The target is the DUF5675 domain-containing protein from Flammeovirga aprica JL-4.

Target sequence: MKKVIIVRLEDSGKQTIGHLSVFDGKEKLMEAKTLELPDKNNARSISCIPRGTYLCKPYSSKNYPNHYEVKNVPNRSHILFHEGNFNHNTEGCILMGKSFKDLNRDGELDVTSSVPTFEKFNGHLDRETFLLQII

Starting minibinder sequence: NLKIFARDKKIAEQLIKLSETMPPKNGYRVLKDFLDVLEFREEQKKADIKKYEKLKDSIKNAKEKLKEAKILLKEYRKLIKKVRKRMKELEKQ

Folding the sequences together gives this model.
Amino acid sequence: MKKVIIVRLEDSGKQTIGHLSVFDGKEKLMEAKTLELPDKNNARSISCIPRGTYLCKPYSSKNYPNHYEVKNVPNRSHILFHEGNFNHNTEGCILMGKSFKDLNRDGELDVTSSVPTFEKFNGHLDRETFLLQII
Amino acid sequence: NLKIFARDKKIAEQLIKLSETMPPKNGYRVLKDFLDVLEFREEQKKADIKKYEKLKDSIKNAKEKLKEAKILLKEYRKLIKKVRKRMKELEKQ
């Protein structure tokens, strides 16, 4: 089972940014930058999810056809990994990109190139269940 | 902002400790991303200093913000140095 590790690097009060690594055993397959909401005690729609270990499974819906869902988040549903460069693109999901940059000059780091980065992530995980650790 | 720095300082301590329990190459990459975040904050304070020095004579509030920005610039520089030291140690492993 592949493992995704997110190490959170900063919570500015407006958002949380982090470092993502994908491992297959000892082999590191890729890394990316993450963007989440700030920590608001797991409150629906305004908070990132708690630190811990989660099982993630393939998810498909009309709006999110090739995605992954974080399972068993207390009092939360439909927490996905998906594309988006800015904190206003999420209500609790985990966004990823290639690099940190203040794209909209609001004083907060955004993630760049989210679509191609998410496509690379999907390619490595290959519609398989994986383990997520958030630190 | 002093609140953001307090969180960054706490995170730095945690990440340096965490780097002791992960593969050294991955610890280096995590700390490099964190260093980029700290350098972004450093550049913000440099810009704030320039902005508030231009305004200091006409606004009392700008003088207080300038003093705070100078303090934060010094503190971020100290934190960056600490993270770079750990990164150099990891390069040698």

All structures and binding changes described here are computational predictions, and none was measured in the lab.

## Trial 1: R7S, R41Y

With R7S and R41Y, the binder is predicted to bind much more weakly than the starting design, which remains the parent sequence. Binder R41 forms salt bridges with target E10 and E108 and a hydrogen bond to the target's G107 backbone, whereas tyrosine reaches only E10. Serine also loses R7's hydrogen bond to the backbone of target D11. Removing positive charge beside this acidic patch is a likely cause, though either mutation could be responsible.

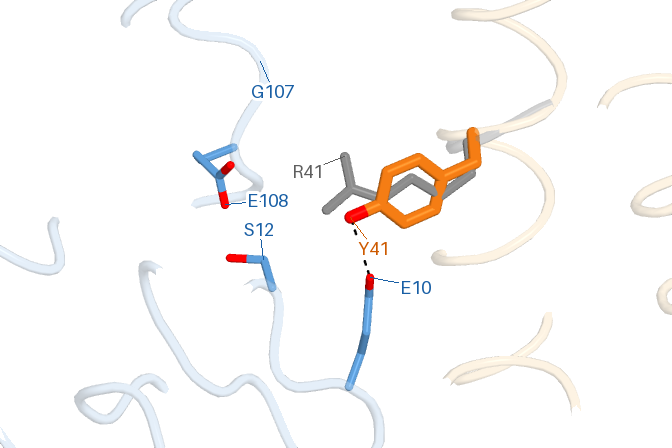
R41Y near target E10, G107 and E108, with the old side chain gray, the new one orange and target residues blue. In every panel, a dashed line is a polar contact in that particular model; some don't hold up in repeat predictions, and the text doesn't count them.

## Trial 2: N26W, D36E

N26W and D36E give a design that is predicted to bind more tightly, and both are carried forward. Tryptophan keeps asparagine's contacts with target S21 and F23, gives up a hydrogen bond to target K28, and extends to target I5. Binder E36 just grazes target K33 and F100, where aspartate has no lasting contact. The ring may help by covering more hydrophobic surface, but its effect is not isolated.

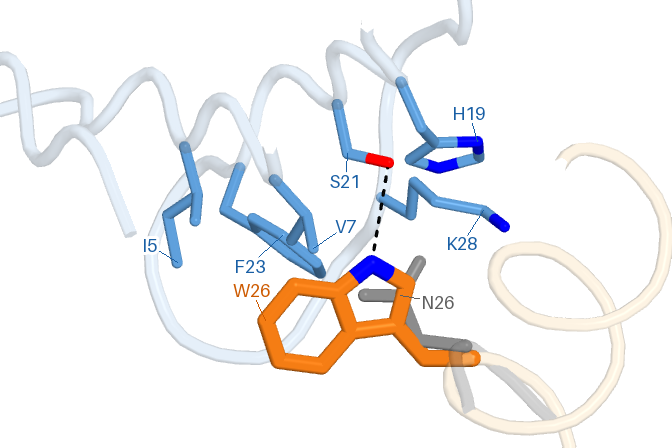
N26W beside target I5, S21, F23 and K28.

## Trial 3: I4L, I11T, W26D, V30I

The combination of I4L, I11T, W26D and V30I is predicted to bind more tightly and becomes the parent sequence. Binder D26 trades the tryptophan's reach to target I5 and S21 for a salt bridge with target K28. Binder I30 lies against target V7 and H19 as valine does, perhaps filling the space better with its extra carbon. Position 4 shifts from target S12 to E10, while position 11 stays on target L9. The gain belongs to the set as a whole.

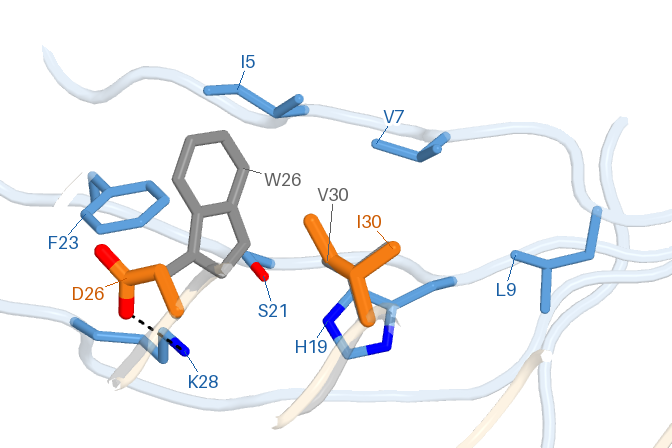
W26D and V30I with target V7, H19, F23 and K28.

## Trial 4: I59E

I59E alone yields a binder predicted to bind much more tightly, so it joins the parent sequence. Position 59 is in a binder loop, and neither side chain makes sustained contact with the target. At the interface, binder E36 merely eases away from target F100, so the contacts do not explain the gain. A charged residue might suit the loop better and influence the fold, but that is a guess.

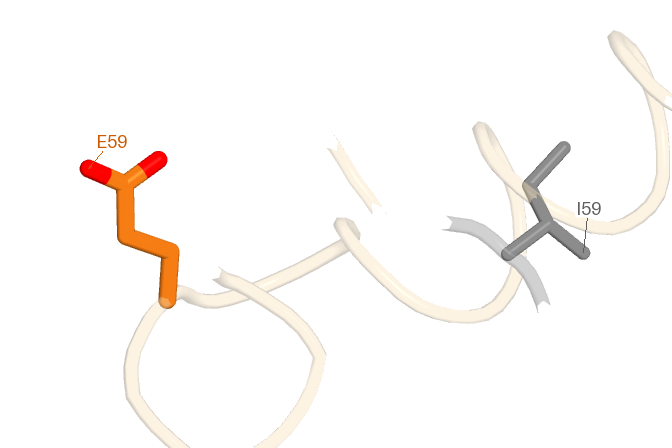
I59E, with the old binder laid onto the new pose and no target residue close enough to draw.

## Trial 5: L4E, D8H, F40Q, R41Q

After L4E, D8H, F40Q and R41Q, the design is predicted to bind much more weakly. Binder Q41 loses all of arginine's target contacts, and Q40 retains target G107 and L109 but not the phenyl ring's coverage of D102 and E108. Binder H8 hydrogen bonds to target E10, but E4 places a negative charge near that same carboxylate. A poorer charge match and a looser hold on the target loop probably both matter.

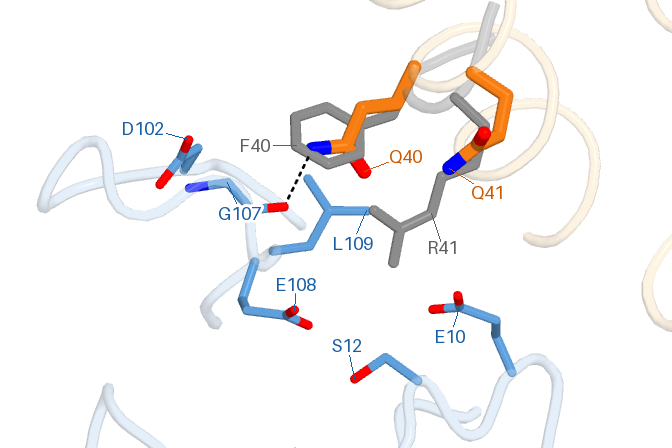
F40Q and R41Q with target E10, D102, G107, E108 and L109.

## Trial 6: L4Q, D26F, K45R, N61G

L4Q, D26F, K45R and N61G leave predicted binding about the same, and the parent sequence stays. Binder F26 rests against target I5, S21 and F23 at the cost of the K28 salt bridge, which may be an even trade. Binder Q4 adds a hydrogen bond to target E10. Positions 45 and 61 have no persistent target contact before or after.

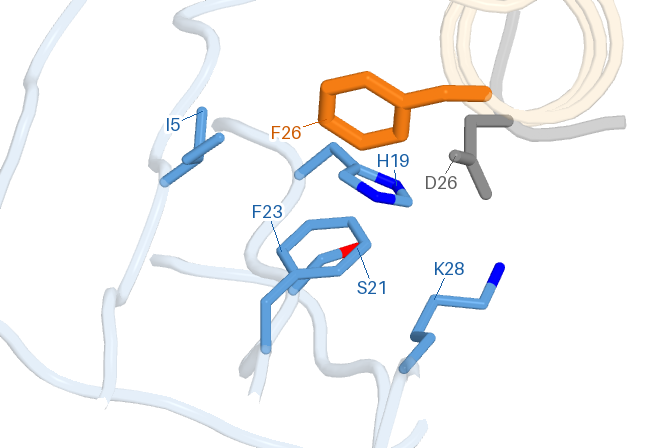
D26F among target I5, S21, F23 and K28.

## Trial 7: D8N, R29T

The D8N and R29T variant is predicted to bind about as tightly as the parent sequence and is not kept. Binder N8 replaces a like-charge pairing with target E10 by a hydrogen bond, while T29 has a hydrogen bond to target E31 in place of arginine's salt bridge. The effects may cancel, or both may be small.

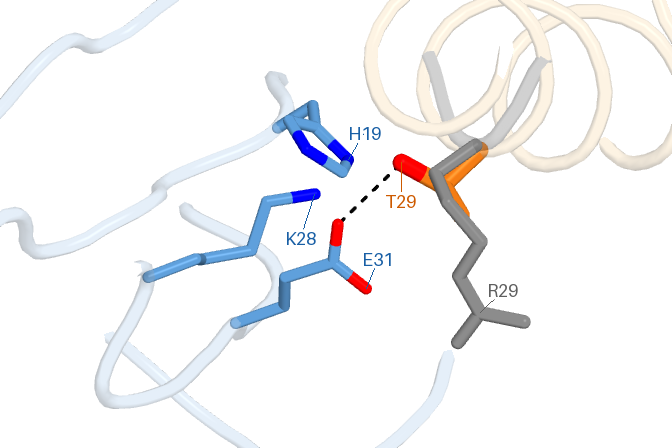
R29T near target H19, K28 and E31.

## Trial 8: T11W, F40I

With T11W and F40I, the binder is predicted to bind more weakly. Tryptophan spreads along target R8 to D11, where threonine meets only L9, yet the broader contact brings no net benefit. Binder I40 keeps only target L109 from phenylalanine's footprint, and binder R41 loses its salt bridge to target E108. The branched side chain may cover the loop poorly, or the bulky tryptophan may displace its neighbours.

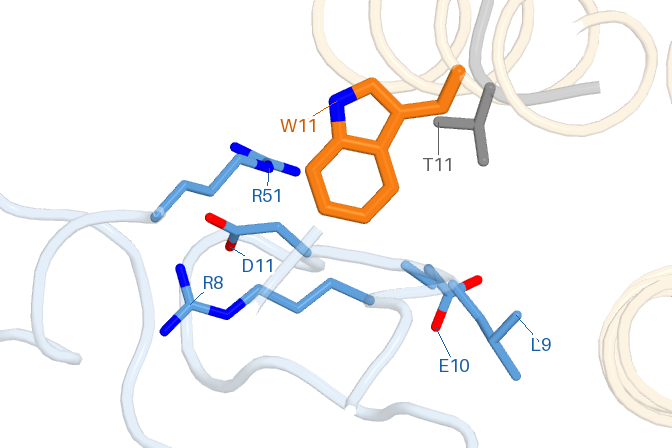
T11W alongside target R8, L9, E10 and D11.

## Trial 9: I30L, R41P

I30L plus R41P is predicted to bind more weakly. Leucine preserves the contacts with target V7 and H19, but proline loses arginine's links to target E10, G107 and E108. Proline also lacks the backbone NH that a helix relies on, making R41P in the binder's second helix the likelier cause.

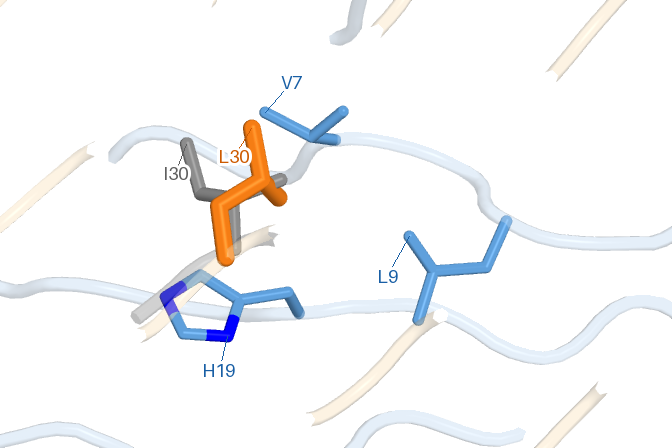
I30L against target V7, L9 and H19.

## Trial 10: L15N, R29E, I30R, F34L

L15N, R29E, I30R and F34L together weaken predicted binding. Binder E29 turns a salt bridge with target E31 into a like-charge pairing, and R30 brings a charge against hydrophobic target V7. Both are plausible costs, as is the loss of binder D33's hydrogen bond to target H19. Binder L34 still meets target L9, and N15 gains a hydrogen bond to the target's R8 backbone, apparently too little to compensate.

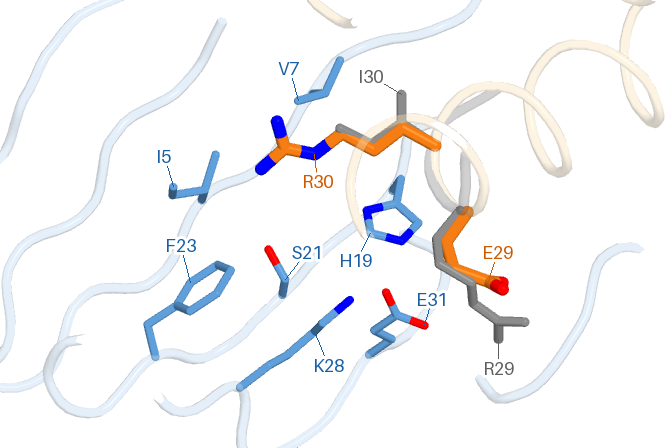
I30R and R29E with target V7, H19, K28 and E31.

## Trial 11: R7Q

R7Q makes essentially no difference to predicted binding and is not adopted. Glutamine preserves the hydrogen bond to the backbone of target D11 and also nestles against that residue. This suggests that binder position 7 does not need a charge, which fits an interaction with backbone atoms.

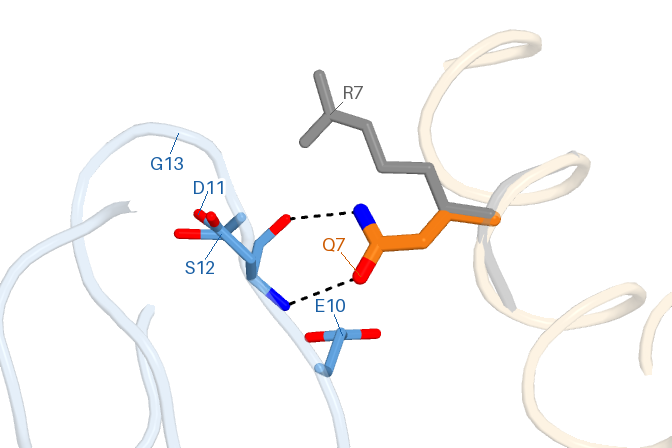
R7Q beside target E10, D11, S12 and G13.

## Trial 12: F40H

The F40H variant is predicted to bind about as well as the parent sequence, which keeps phenylalanine. Histidine gives up contact with target D102 and E108, but stays against L109 and hydrogen bonds to the G107 backbone. A flat ring with a polar bond seems able to stand in for a larger nonpolar one.

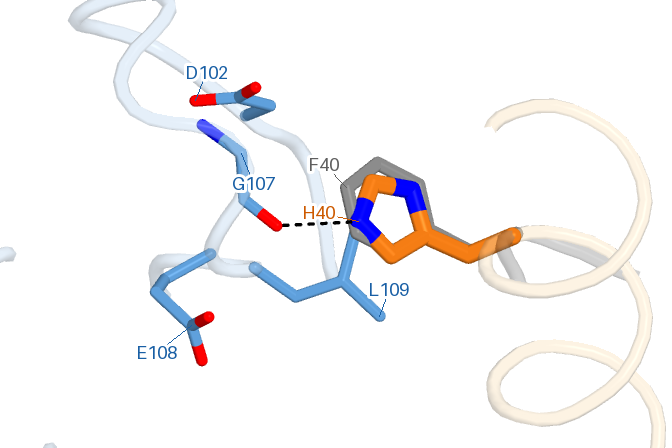
F40H by target D102, G107, E108 and L109.

## Trial 13: L4E, T11N, I30L, D33E

Carrying L4E, T11N, I30L and D33E, the design is predicted to bind much more weakly. Binder E4 sits near target E10 and E108, where repulsion is likely, and L30 loses touch with target H19. Binder N11 swaps packing against target L9 for a backbone hydrogen bond. Binder E33 keeps aspartate's bonds to target H19 and K33, though its extra length could disturb the fit. No mutation can be singled out.

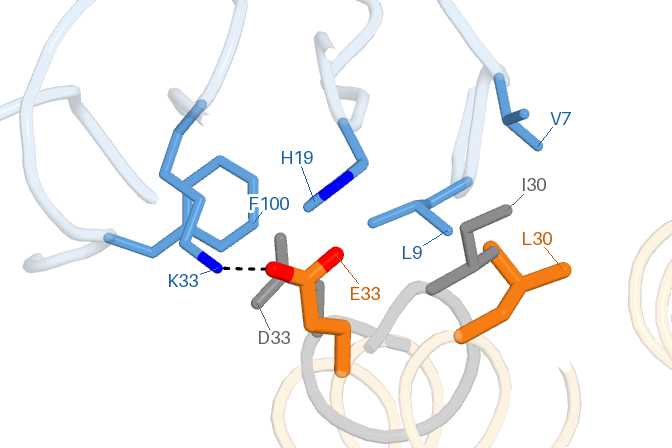
D33E and I30L with target V7, L9, H19 and K33.

## Trial 14: D26T, F40M

D26T and F40M produce a binder predicted to bind more weakly. Threonine only skims target F23 and K28, losing the salt bridge without adding the coverage an aromatic ring gives. Methionine reaches target L109 but not D102, G107 or E108. Each site gives up contact with nothing in return, so both may contribute.

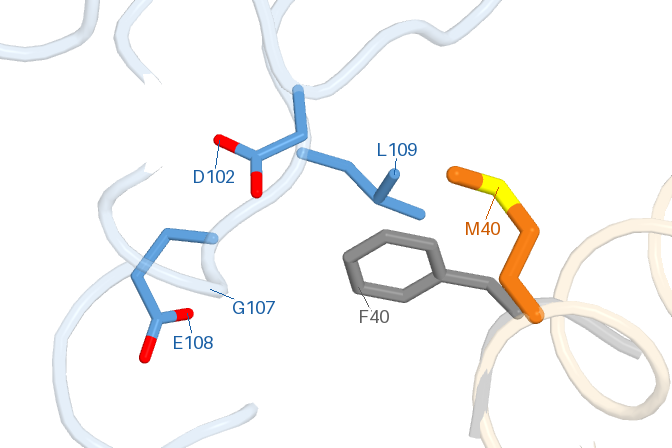
F40M near target D102, G107, E108 and L109.

## Trial 15: L18I, I30H, E36F, F40L

The set L18I, I30H, E36F and F40L is predicted to bind much more weakly. Binder I18 draws back from target V7 and I135, and H30 puts a polar ring against target V7 and H19. Binder L40 holds only target L109, while R41 loses its bonds to target G107 and E108. These changes seem to outweigh binder F36's new hydrophobic contact with target F100 and L109.

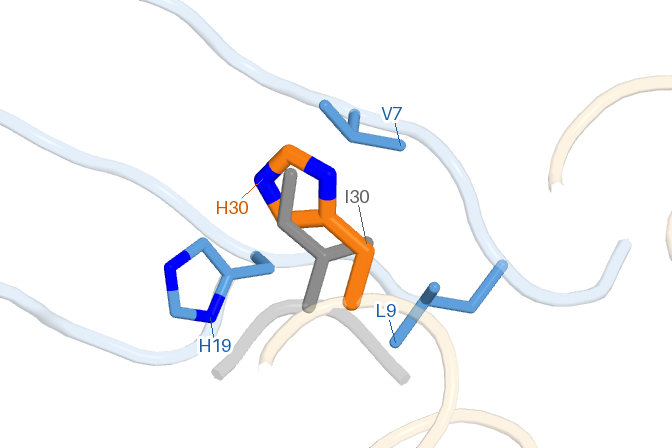
I30H next to target V7, L9 and H19.

## Trial 16: L4F, R7Q

With L4F and R7Q, predicted binding is about unchanged, and neither is kept. Binder F4 touches target S12 as well as E10, and Q7 again holds the backbone of target D11. Since R7Q alone is neutral, extra bulk at position 4 appears to add little.

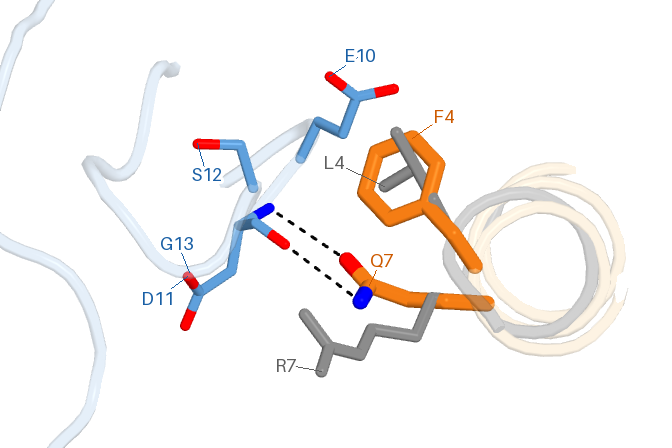
L4F and R7Q with target E10, D11, S12 and G13.

## Trial 17: L2F, L4Q, E20D, D26F

L2F, L4Q, E20D and D26F give predicted binding on a par with the parent sequence, which is retained. As in trial 6, binder Q4 hydrogen bonds to target E10, and F26 exchanges the salt bridge with target K28 for contact with I5 and S21. Binder positions 2 and 20 stay out of the interface. The repeat supports the idea that positions 4 and 26 accept more than one chemistry.

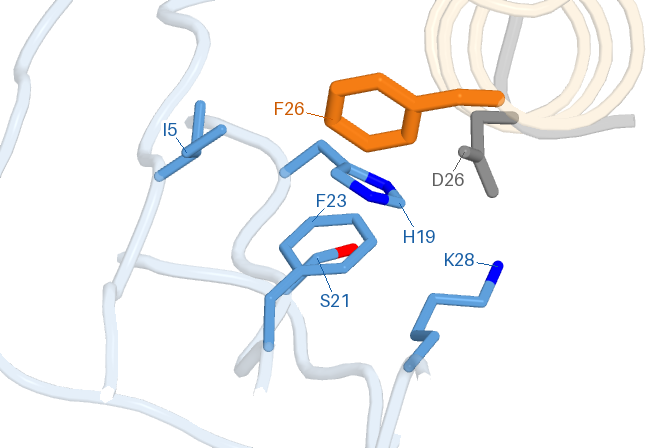
D26F with target I5, S21, F23 and K28.

## Trial 18: L4E, R7E, D33S, F34E

With L4E, R7E, D33S and F34E, the binder is predicted to bind much more weakly. Binder E4 and E7 disengage from target E10 and D11, plausibly through repulsion. Binder E34 hardly reaches the hydrophobic target L9 that phenylalanine covers. Binder S33 hydrogen bonds to target H19 and K33 but cannot form a salt bridge, and a new one from binder E36 to target K33 does not rescue the design.

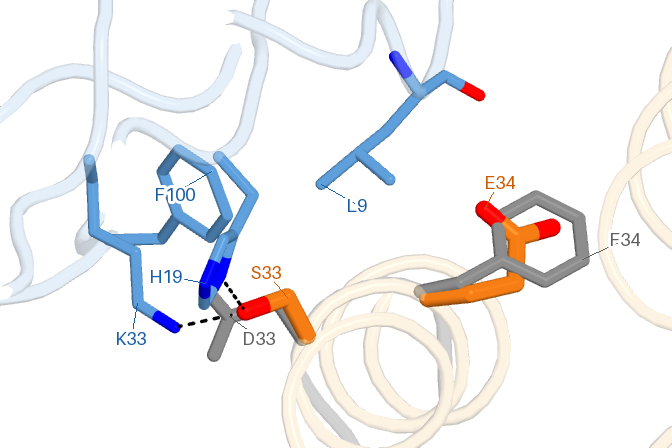
D33S and F34E with target L9, H19, K33 and F100.

## The resulting design

The best design is the parent sequence from trial 4, predicted to bind much more tightly than the start. It carries I4L, I11T, N26D, V30I, D36E and I59E.

Final sequence: NLKLFARDKKTAEQLIKLSETMPPKDGYRILKDFLEVLEFREEQKKADIKKYEKLKDSEKNAKEKLKEAKILLKEYRKLIKKVRKRMKELEKQ

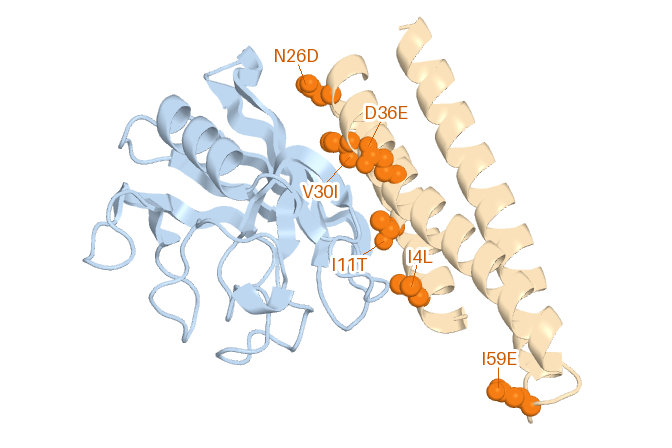
The whole final complex, with the target pale blue, the binder pale orange and side chains that differ from the start as orange spheres.

The predictions favor a hydrophobic center over the target's strands. Binder L18, I30, F34 and V37 together cover target V7, L9, I17, F100 and I135. Beside them, binder D33 pairs with target H19 and K33, and binder R29 with target E31. Variants with a polar or charged residue at 30 or 34 fare worse, although always in company with other mutations.

At the target's acidic patch, the favored residue is arginine at binder position 41, bridging target E10 and E108. Every variant replacing it is predicted to bind more weakly. Position 40 does best with a flat ring, phenylalanine or histidine, against the target loop around G107 and L109.

The edges allow more choice. Binder position 7 accepts arginine or glutamine to reach the target backbone, and position 26 accepts aspartate for target K28 or an aromatic ring for target I5 and F23. Position 4 tolerates several neutral side chains. Away from the interface, glutamate is strongly favored over isoleucine at 59, for reasons the contacts do not show.

The predictions argue against losing binder R41, giving up the ring at 40, putting charge into the hydrophobic center, or placing glutamate at position 4 beside the target's own acidic residues.